The binder covered a stretch of β-strands and neighbouring loops on a DUF695 domain-containing protein from Bacteroidota, a surface where aromatic and leucine side chains were bordered by acidic ones.

Target: MNQEKYAVDIDNTTQVYEFVSVGSKGAIQKLVQYTPLDENREFFNLGFGDKDPVSGKLNDLTVTNNGDTQKILATVADTVLHFTARYPDVWVFATGSTPARTRLYRMGITNHLNEIENKFEVLGLTNDGWQSFETGINYEAFLVKRKS

Starting antibody Fv: VH: EVQLVESGAEVKKPGASVKVSCKASGYSFLLYIIHWVRQAPGQRLEWMGWIYPLSDRTKYSQKFQDRVTITRDTSASTAYMELSSLRSEDTAIYYCARQRPKIKRKGGSESDWNLIYWGQGTLVTVSS VL: QSALTQPASVSGSPGQSITISCTGTSSDVENLKYVSWFQQHPGKAPKLMLYDVSKRASGVSSRFSGSKSGNTASLTISGLQAEDEADYYCSSFDSNNEWVFGGGTKLTVL

In silico complex, binder last:
């Protein structure tokens, strides 16, 4: 499905993505960062949140509701497509810093599942371990990887 | 290379506690389950519990659940096992072991993520 | 964790084949889920030889093979060599998903 998204600025490593959320709370600078989780760079963490206005660093502990949740989720999903096109053999790991953020990720995946599953293997973490993503299940974390 | 390096041998008195560490390297610490397994002299291997460092979720053996606590420090890539109210029968070698989580696939098949590596073992001696 | 039964010992001569059995002895392990086999030399940590009944761990000789029938899993070592002398443990998961081990089998190479 086509979704309205924000334009993103991308760093020269294709691991840092910046955009500006515009809504009821004004202009809020957002970051998406991909950082390696292992020495072999097989797994990357997707970090998402506000850019701290003083330090310029990611703040993923606050939730700023600008009324644009779907546009933000579509933008974050687009960064996954861009990052994994550059690094097609890696797993992207995502979890919310809060249960509310984790539910937002589940909603974003659910809303676009048919399109996502054509290109990606999508896993969700339950009490019983990792499984293929299914709608209607609460997950603690997600892993996605481009299908070869 | 994957390594699990455990802390050194310990001597404890009955009623004390012991905390064994397991420092991981060479892989993504967050994404693999760490088990704790012990082996008393001449006895079988005995599972104590596991931690999933990603979520801090634990599971304990019914035998040990009242006395064992498993924790981790993600910044140090280290898991810990603490056993309290020690008795002489707790004299054993304590191992940590790394296991990839199994993955259920659509259609009921499971992934080959089930790889296990062991630490070198930590001898804990409990004597009066 | 007495739910898996192994023979206490087995022996064979160099070049022979031997089989070590692992039998679920309670309803908790009757289906033998995710059977693994470990080799342990004296003073060493266990080493994974086989997982998921019959899959060999990386670097393990094809002389080691595994099978399962009903509630009994088997490890077969063909072409016995002196370095195969060790303790061998099977493992499975019980109905509570707790990891359980057999009592171990001492293999002597004569």
């Amino acid at each position: 499905m086509n979704q309205e998204k924000y334009a993103v600025d991308i760093d020269n490593t294709t691991q840092v993505y910046e955009f500006v959320s515009v809504g009821s709370k004004g202009a809020i600078q957002k970051l998406v960062q991909y950082t390696p989780l292992d020495e072999n760079r097989e797994f990357f963490n997707l970090g998402f949140g506000d850019k701290d206005p003083v330090s310029g660093k990611l703040n993923d502990l606050t939730v700023t509701n600008n009324g644009d949740t779907q546009k933000i989720l579509a933008t974050v999903a687009d960064t996954v497509l861009h990052f994994t096109a550059r690094y097609p053999d890696v797993w992207v790991f995502a979890t919310g810093s809060t249960p509310a953020r984790t539910r937002l990720y589940r909603m974003g995946i659910t809303n676009h599942l048919n399109e996502i599953e054509n290109k990606f293997e999508v896993l969700g973490l339950t009490n019983d371990g990792w499984q293929s993503f299914e709608t209607g299940i609460n997950y603690e974390a997600f892993l996605v990887k481009r299908k070869s | 290379e994957v390594q699990l390096v455990e802390s050194g041998a310990e001597v404890k008195k009955p009623g004390a506690s012991v905390k064994v560490s397991c420092k991981a390297s060479g892989y993504s610490f967050l994404l693999y389950i760490i088990h704790w397994v012990r082996q008393a002299p001449g006895q079988r291997l005995e599972w104590m519990g596991w931690i999933y460092p990603l979520s801090d979720r634990t599971k304990y053996s019914q035998k040990f659940q009242d006395r064992v606590t498993i924790t981790r420090d993600t910044s140090a890539s280290t898991a810990y096992m603490e056993l309290s109210s020690l008795r002489s029968e707790d004299t054993a070698i304590y191992y940590c072991a790394r296991q990839r989580p199994k993955i259920k696939r659509k259609g009921g098949s499971e992934s080959d993520w089930n790889l296990i590596y062991w630490g070198q073992g930590t001898l804990v001696t409990v004597s009066s | 964790q007495s739910a898996l039964t192994q023979p206490a010992s087995v022996s064979g001569s160099p070049g022979q084949s031997i089989t070590i059995s692992c039998t679920g002895t309670s309803s908790d392990v009757e289906n033998l889920k995710y059977v693994s086999w470990f080799q342990q030399h004296p003073g060493k940590a266990p080493k994974l030889m086989l997982y998921d009944v019959s899959k060999r761990a990386s670097g393990v000789s094809s002389r080691f093979s595994g099978s399962k029938s009903g509630n009994t899993a088997s490890l077969t070592i063909s072409g016995l060599q002196a370095e195969d002398e060790a303790d061998y443990y099977c493992s499975s998961f019980d109905s509570n998903n707790e990891w359980v081990f057999g009592g171990g089998t001492k293999l002597t190479v004569l």

All structures and binding outcomes here were computed, not measured. HC and LC mark the binder's heavy and light chains, each numbered sequentially rather than by an antibody scheme.

At the start, HC Leu31, Tyr52, Leu54 and Ile103 lay against the target's Phe43, Phe93, Leu123, Leu125 and Trp130. HC Arg57, Arg105 and Lys106 formed salt bridges with target Glu140, Glu121 and Glu117, respectively.

## Design 1: HC L31P and I103A

HC Leu31 in CDR-H1 rested on target Phe43 and Phe93, and HC Ile103 in CDR-H3 on target Leu123 and Trp130. In this binder, L31P with I103A reduced predicted binding. No reliable pose emerged. Both mutations trimmed hydrophobic side chains, so either could have been responsible.

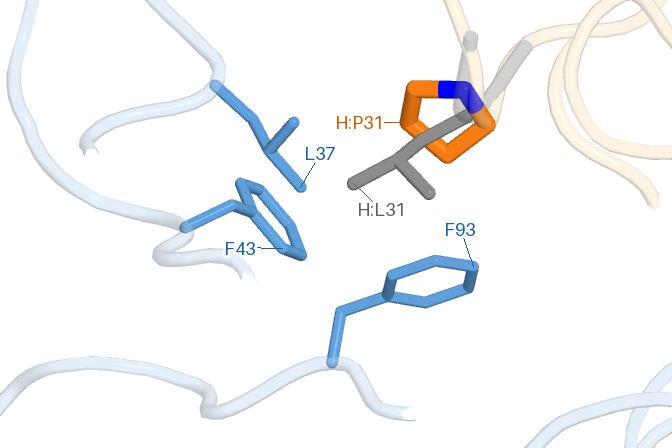
HC L31P laid onto the earlier pose near target Leu37, Phe43 and Phe93, with the old side chain gray, the new one orange and target residues blue. Throughout, dashed lines are the polar contacts of just the one model drawn; the text goes by what most predictions agree on, which may be fewer bonds.

## Design 2: HC G26D

HC Gly26 in CDR-H1 only grazed target Glu39. The G26D variant's predicted affinity sank below that of the working design, still the starting sequence. Its placement was uncertain, but a carboxylate beside Glu39 may have been repelled.

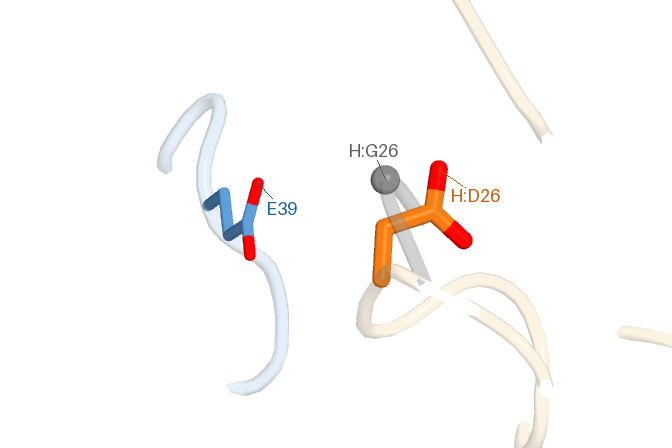
HC G26D laid onto the earlier pose beside target Glu39.

## Design 3: HC I103A and K104R

HC Ile103 contacted target Leu123 and Trp130, while HC Lys104 lay against target Gln131 and paired its backbone with those of Trp130 and Ser132. The binder bearing I103A and K104R was predicted to stick worse than the working design. Its contacts could not be established. Arginine kept the charge, making lost isoleucine packing a plausible cause, though neither mutation was tested alone.

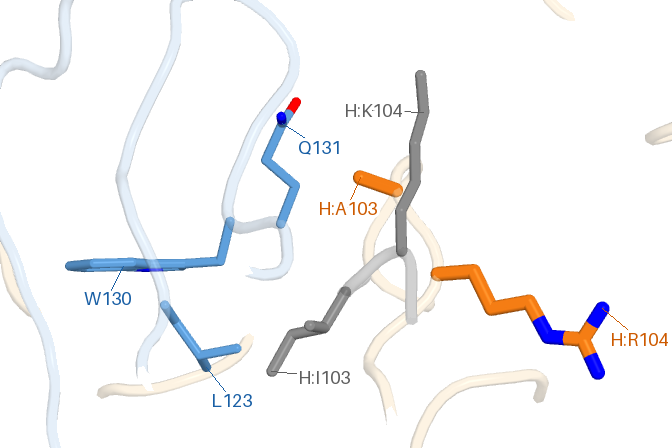
HC I103A and K104R with target Leu123, Trp130 and Gln131.

## Design 4: HC S28N and R57T

HC Ser28 in CDR-H1 brushed target Leu37 and Asp38. HC Arg57 in CDR-H2 hydrogen-bonded to the target backbone at Thr126 and Asn127 and paired with Glu140. With S28N and R57T, modelled binding got worse. No dependable pose was found. Threonine lacks arginine's reach and charge, which may have contributed.

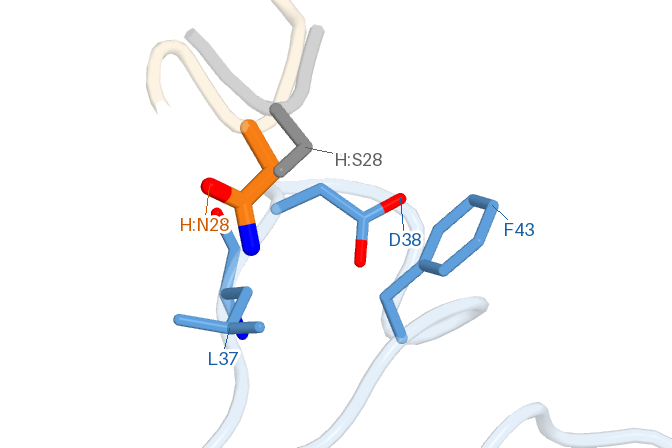
HC S28N laid onto the earlier pose near target Leu37, Asp38 and Phe43.

## Design 5: HC L30Y and K102I

HC Leu30 in CDR-H1 had marginal contact with target Leu37, as did HC Lys102 in CDR-H3 with target Trp130. L30Y and K102I were predicted to render the binder less potent than the working design. The complex was too uncertain for contacts to explain why.

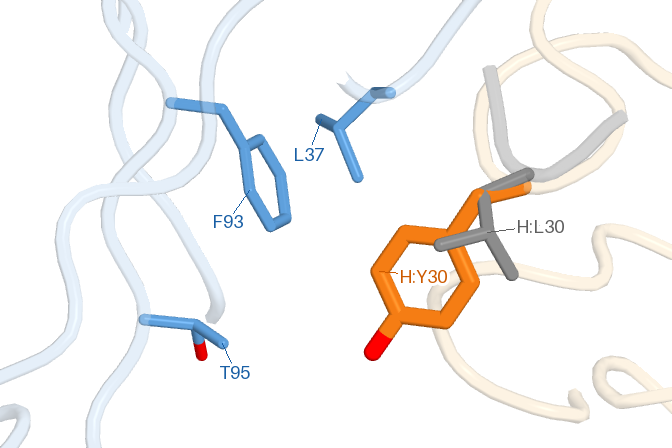
HC L30Y laid onto the earlier pose near target Leu37, Phe93 and Thr95.

## Design 6: HC K104R and W113R

HC Lys104 ran along the target strand from Trp130 to Ser132, whereas HC Trp113, also in CDR-H3, had no consistent target contact. In this binder, K104R with W113R lowered predicted binding. The variant had no trustworthy pose, and the cause remained unclear.

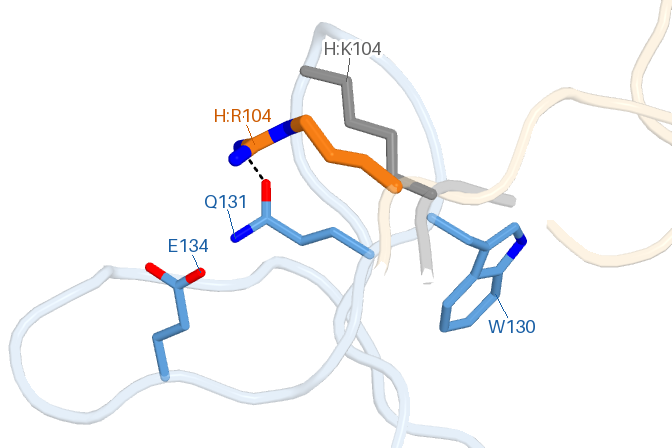
HC K104R with target Trp130, Gln131 and Glu134.

## Design 7: HC L54F and K104S

HC Leu54 in CDR-H2 sat on target Phe93, and HC Lys104 on target Gln131. The L54F and K104S variant's computed affinity fell below the working design's. It could not be placed reliably. Crowding by the ring or loss of lysine's packing might each have mattered.

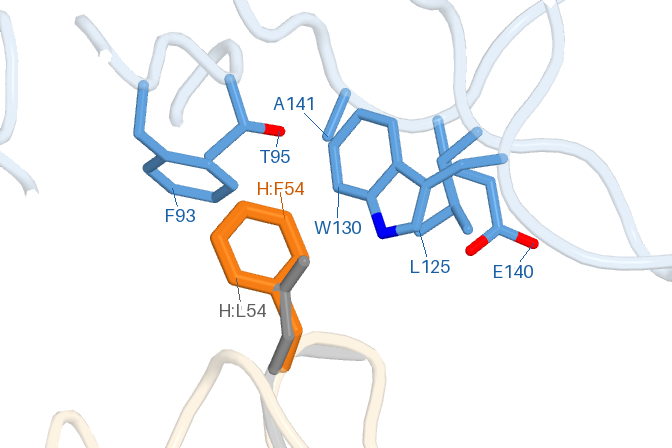
HC L54F laid onto the earlier pose near target Phe93, Leu125, Trp130 and Glu140.

## Design 8: HC L31F

HC Leu31 touched target Phe43 and Phe93. The binder bearing L31F was predicted to stick better than the working design, and replaced it.

HC Phe31 kept both contacts and also reached target Leu37 and Leu143, suggesting that the larger ring filled this hydrophobic patch more completely. Elsewhere, HC Arg57 gained a hydrogen bond to target Asn127, and HC Lys106 lost its packing against target Ser132.

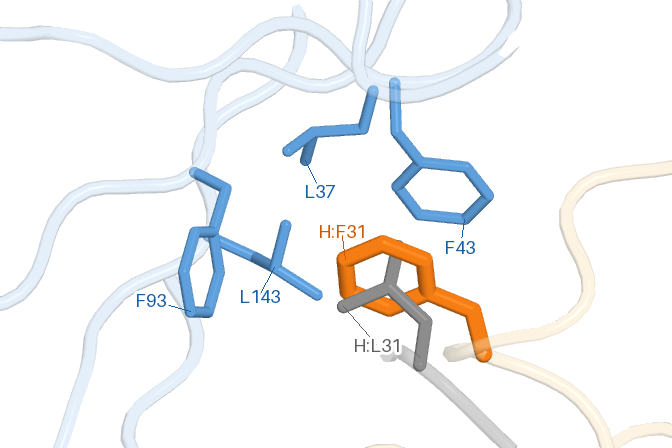
HC L31F among target Leu37, Phe43, Phe93 and Leu143.

## Design 9: HC S28A and K104R

HC Ser28 now hydrogen-bonded to target Asp38 and lay against it and Phe43, while HC Lys104 still followed the target's Trp130 strand. With S28A and K104R, predicted binding got better, and both were carried forward.

HC Ala28 kept the packing without the hydrogen bonds. HC Arg104 preserved the backbone pairing and added a hydrogen bond to target Gln131. That bond may have helped, but K104R had also appeared in two losing designs, so it could not be credited alone.

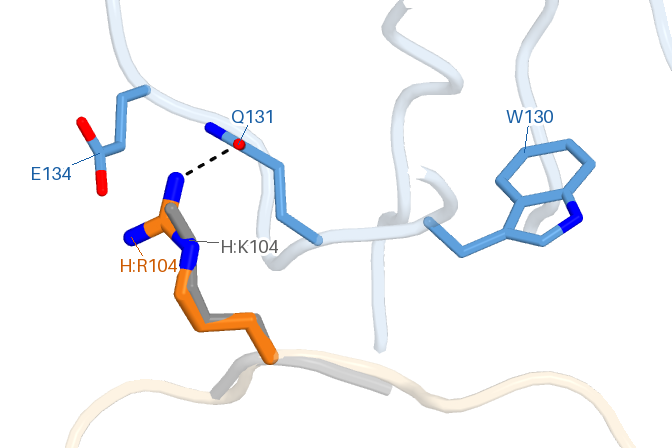
HC K104R beside target Trp130, Gln131 and Glu134.

## Design 10: HC Y27E

HC Tyr27 in CDR-H1 lightly touched target Asp38 and Asn40. Y27E was expected to leave the binder less potent than the working design. HC Glu27 only skimmed Asp38. Like charges may have repelled, or the lost ring may have supported the loop.

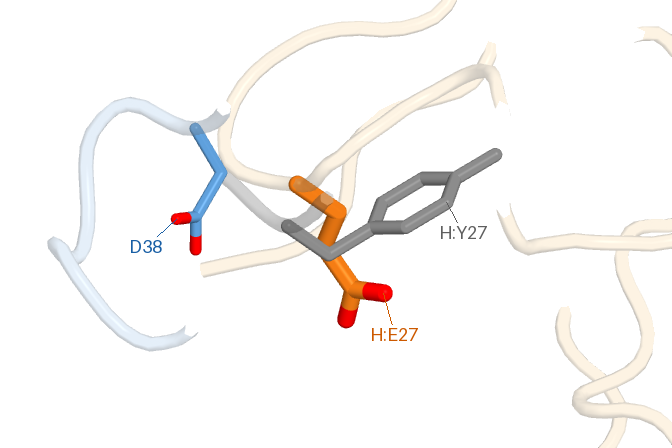
HC Y27E beside target Asp38.

## Design 11: HC Y52V and L54Y

In CDR-H2, HC Tyr52 hydrogen-bonded to and leaned on target Trp130, while HC Leu54 contacted target Phe93 and Trp130. In this binder, Y52V with L54Y sharply reduced predicted binding.

The pose shifted. HC Val52 scarcely reached target Gly129 and Trp130, and HC Tyr54 lay on target Phe93 and Leu125. HC Tyr32 picked up target Phe43, but HC Phe31 lost target Leu143, HC Ile103 lost target Leu123, and HC Arg104 lost its backbone bond to Trp130. Disturbing the contacts around Trp130 apparently unsettled all three HC loops.

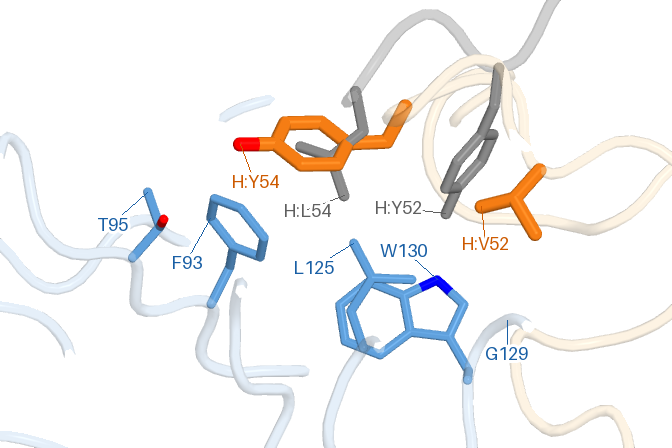
HC Y52V and L54Y with target Phe93, Leu125, Gly129 and Trp130.

## Design 12: HC F31Y

HC Phe31 nestled among target Leu37, Phe43, Phe93 and Leu143. The F31Y variant's predicted affinity sank far below the working design's. No convincing pose remained. The only addition was a hydroxyl, which probably found too little room or no polar partner in this patch.

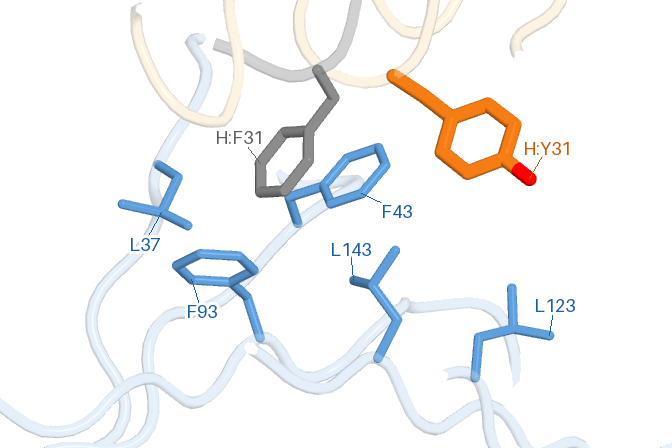
HC F31Y with target Leu37, Phe43, Phe93, Leu123 and Leu143.

## Design 13: HC S55N and LC N97D

Neither HC Ser55 in CDR-H2 nor LC Asn97 in CDR-L3 consistently touched the target. The binder bearing HC S55N and LC N97D was modelled as sticking better than the working design, and took its place.

HC Asn55 hydrogen-bonded to target Glu140, while HC Arg57 lost its salt bridge there and a hydrogen bond to target Asn127. LC Asp97 made no lasting contact. The asparagine's longer reach offered the more direct explanation, although the mutations were never separated.

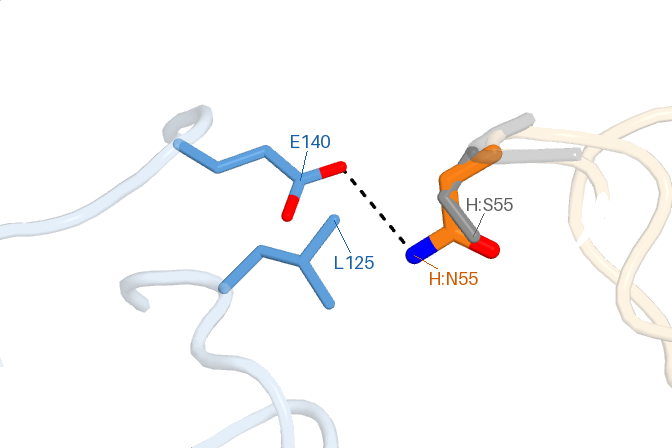
HC S55N near target Leu125 and Glu140.

## Design 14: HC F31W and R57Q

HC Phe31 occupied the patch around target Phe43 and Phe93, and HC Arg57 lay on target Asn127, bonding to its backbone. With F31W and R57Q, computed binding got worse.

HC Gln57 kept the arginine's contacts, and HC Trp31 added target Trp130. However, HC Ala28 traded target Asp38 and Phe43 for Leu37, HC Gly26 lost a backbone hydrogen bond to target Asn40, and HC Val2 met target Glu39. The bulkier ring may have displaced CDR-H1, though removing a positive charge could also have hurt.

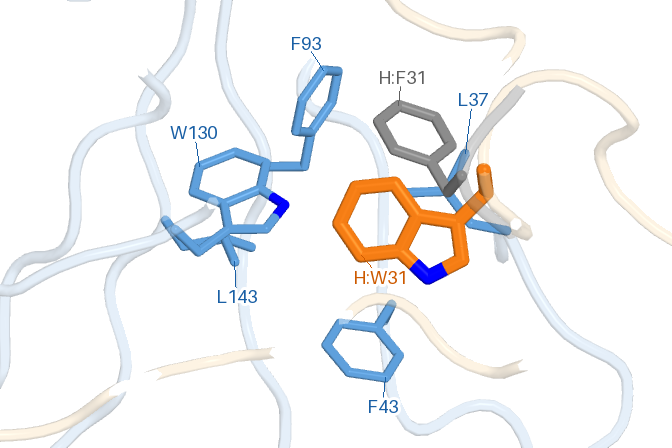
HC F31W with target Leu37, Phe43, Phe93, Trp130 and Leu143, the old binder laid onto the new pose.

## Design 15: HC R100P and W113R

HC Arg100 and Trp113 in CDR-H3 both lacked stable target contacts. R100P and W113R were predicted to render the binder more potent than the working design, and both were kept.

Neither new residue steadily engaged the target, but HC Lys102 gained a backbone pairing with target Trp130, while HC Tyr52 stopped packing against that residue. The benefit was probably indirect, perhaps through proline restricting the loop's shape. W113R had also been in a losing pair, and its share remained unknown.

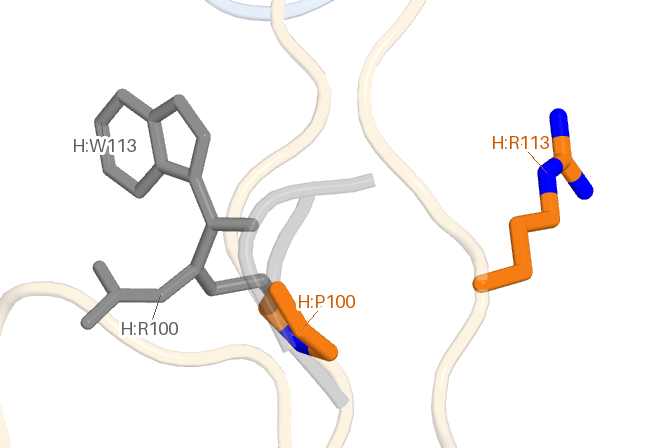
HC R100P and W113R, the old binder laid onto the new pose, with no target residue near enough to draw.

## Design 16: HC K102H and R104G

HC Lys102 and Arg104 both paired with the target backbone at Trp130, and Arg104 also bonded to target Ser132 and Gln131. In this binder, K102H with R104G greatly reduced predicted binding. The pose was unresolved. Glycine may have loosened the paired strand, and the mutations also removed positive charge facing an acidic surface.

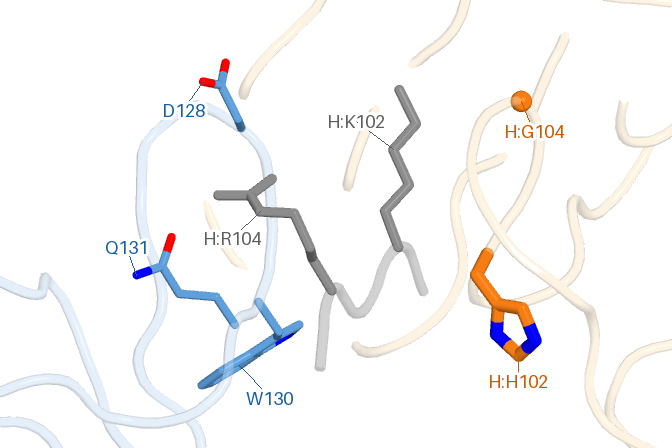
HC K102H and R104G laid onto the earlier pose near target Asp128, Trp130 and Gln131.

## What the predictions favored

Design 15 was the best overall, with a confidently modelled interface and far better predicted binding than the start. It carried HC S28A, L31F, S55N, R100P, K104R and W113R, plus LC N97D.

Final sequence: VH: EVQLVESGAEVKKPGASVKVSCKASGYAFLFYIIHWVRQAPGQRLEWMGWIYPLNDRTKYSQKFQDRVTITRDTSASTAYMELSSLRSEDTAIYYCARQPPKIRRKGGSESDRNLIYWGQGTLVTVSS VL: QSALTQPASVSGSPGQSITISCTGTSSDVENLKYVSWFQQHPGKAPKLMLYDVSKRASGVSSRFSGSKSGNTASLTISGLQAEDEADYYCSSFDSNDEWVFGGGTKLTVL

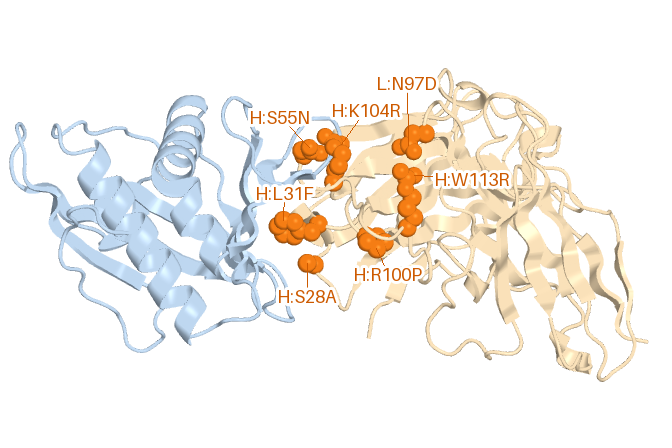
The final complex, with the target pale blue, the binder pale orange and side chains that differ from the start as orange spheres.

The clearest preference was for phenylalanine at HC 31, against target Leu37, Phe43, Phe93 and Leu143. Leucine did less well and tyrosine far worse, while proline and tryptophan appeared only in losing pairs. Nearby, a small alanine sufficed at HC 28.

The predictions also favored a CDR-H3 backbone paired with target Trp130 and Ser132 through HC Lys102 and Arg104, with hydrophobic HC Ile103 covering target Leu123 and Trp130. Basic HC Arg105 and Lys106 met target Glu121 and Glu117, though neither was varied. In CDR-H2, the favored arrangement had HC Tyr52 bonding to target Trp130, aliphatic HC Leu54 on target Phe93 and Trp130, and polar HC Asn55 and Arg57 bonding to target Glu140 and Asn127.

They disfavored acidic residues at HC 26 and 27, next to target Asp38 and Glu39. On the weaker evidence of paired mutations, they also disfavored aromatic rings at HC 54 and shorter side chains at HC 52, 57, 103 and 104.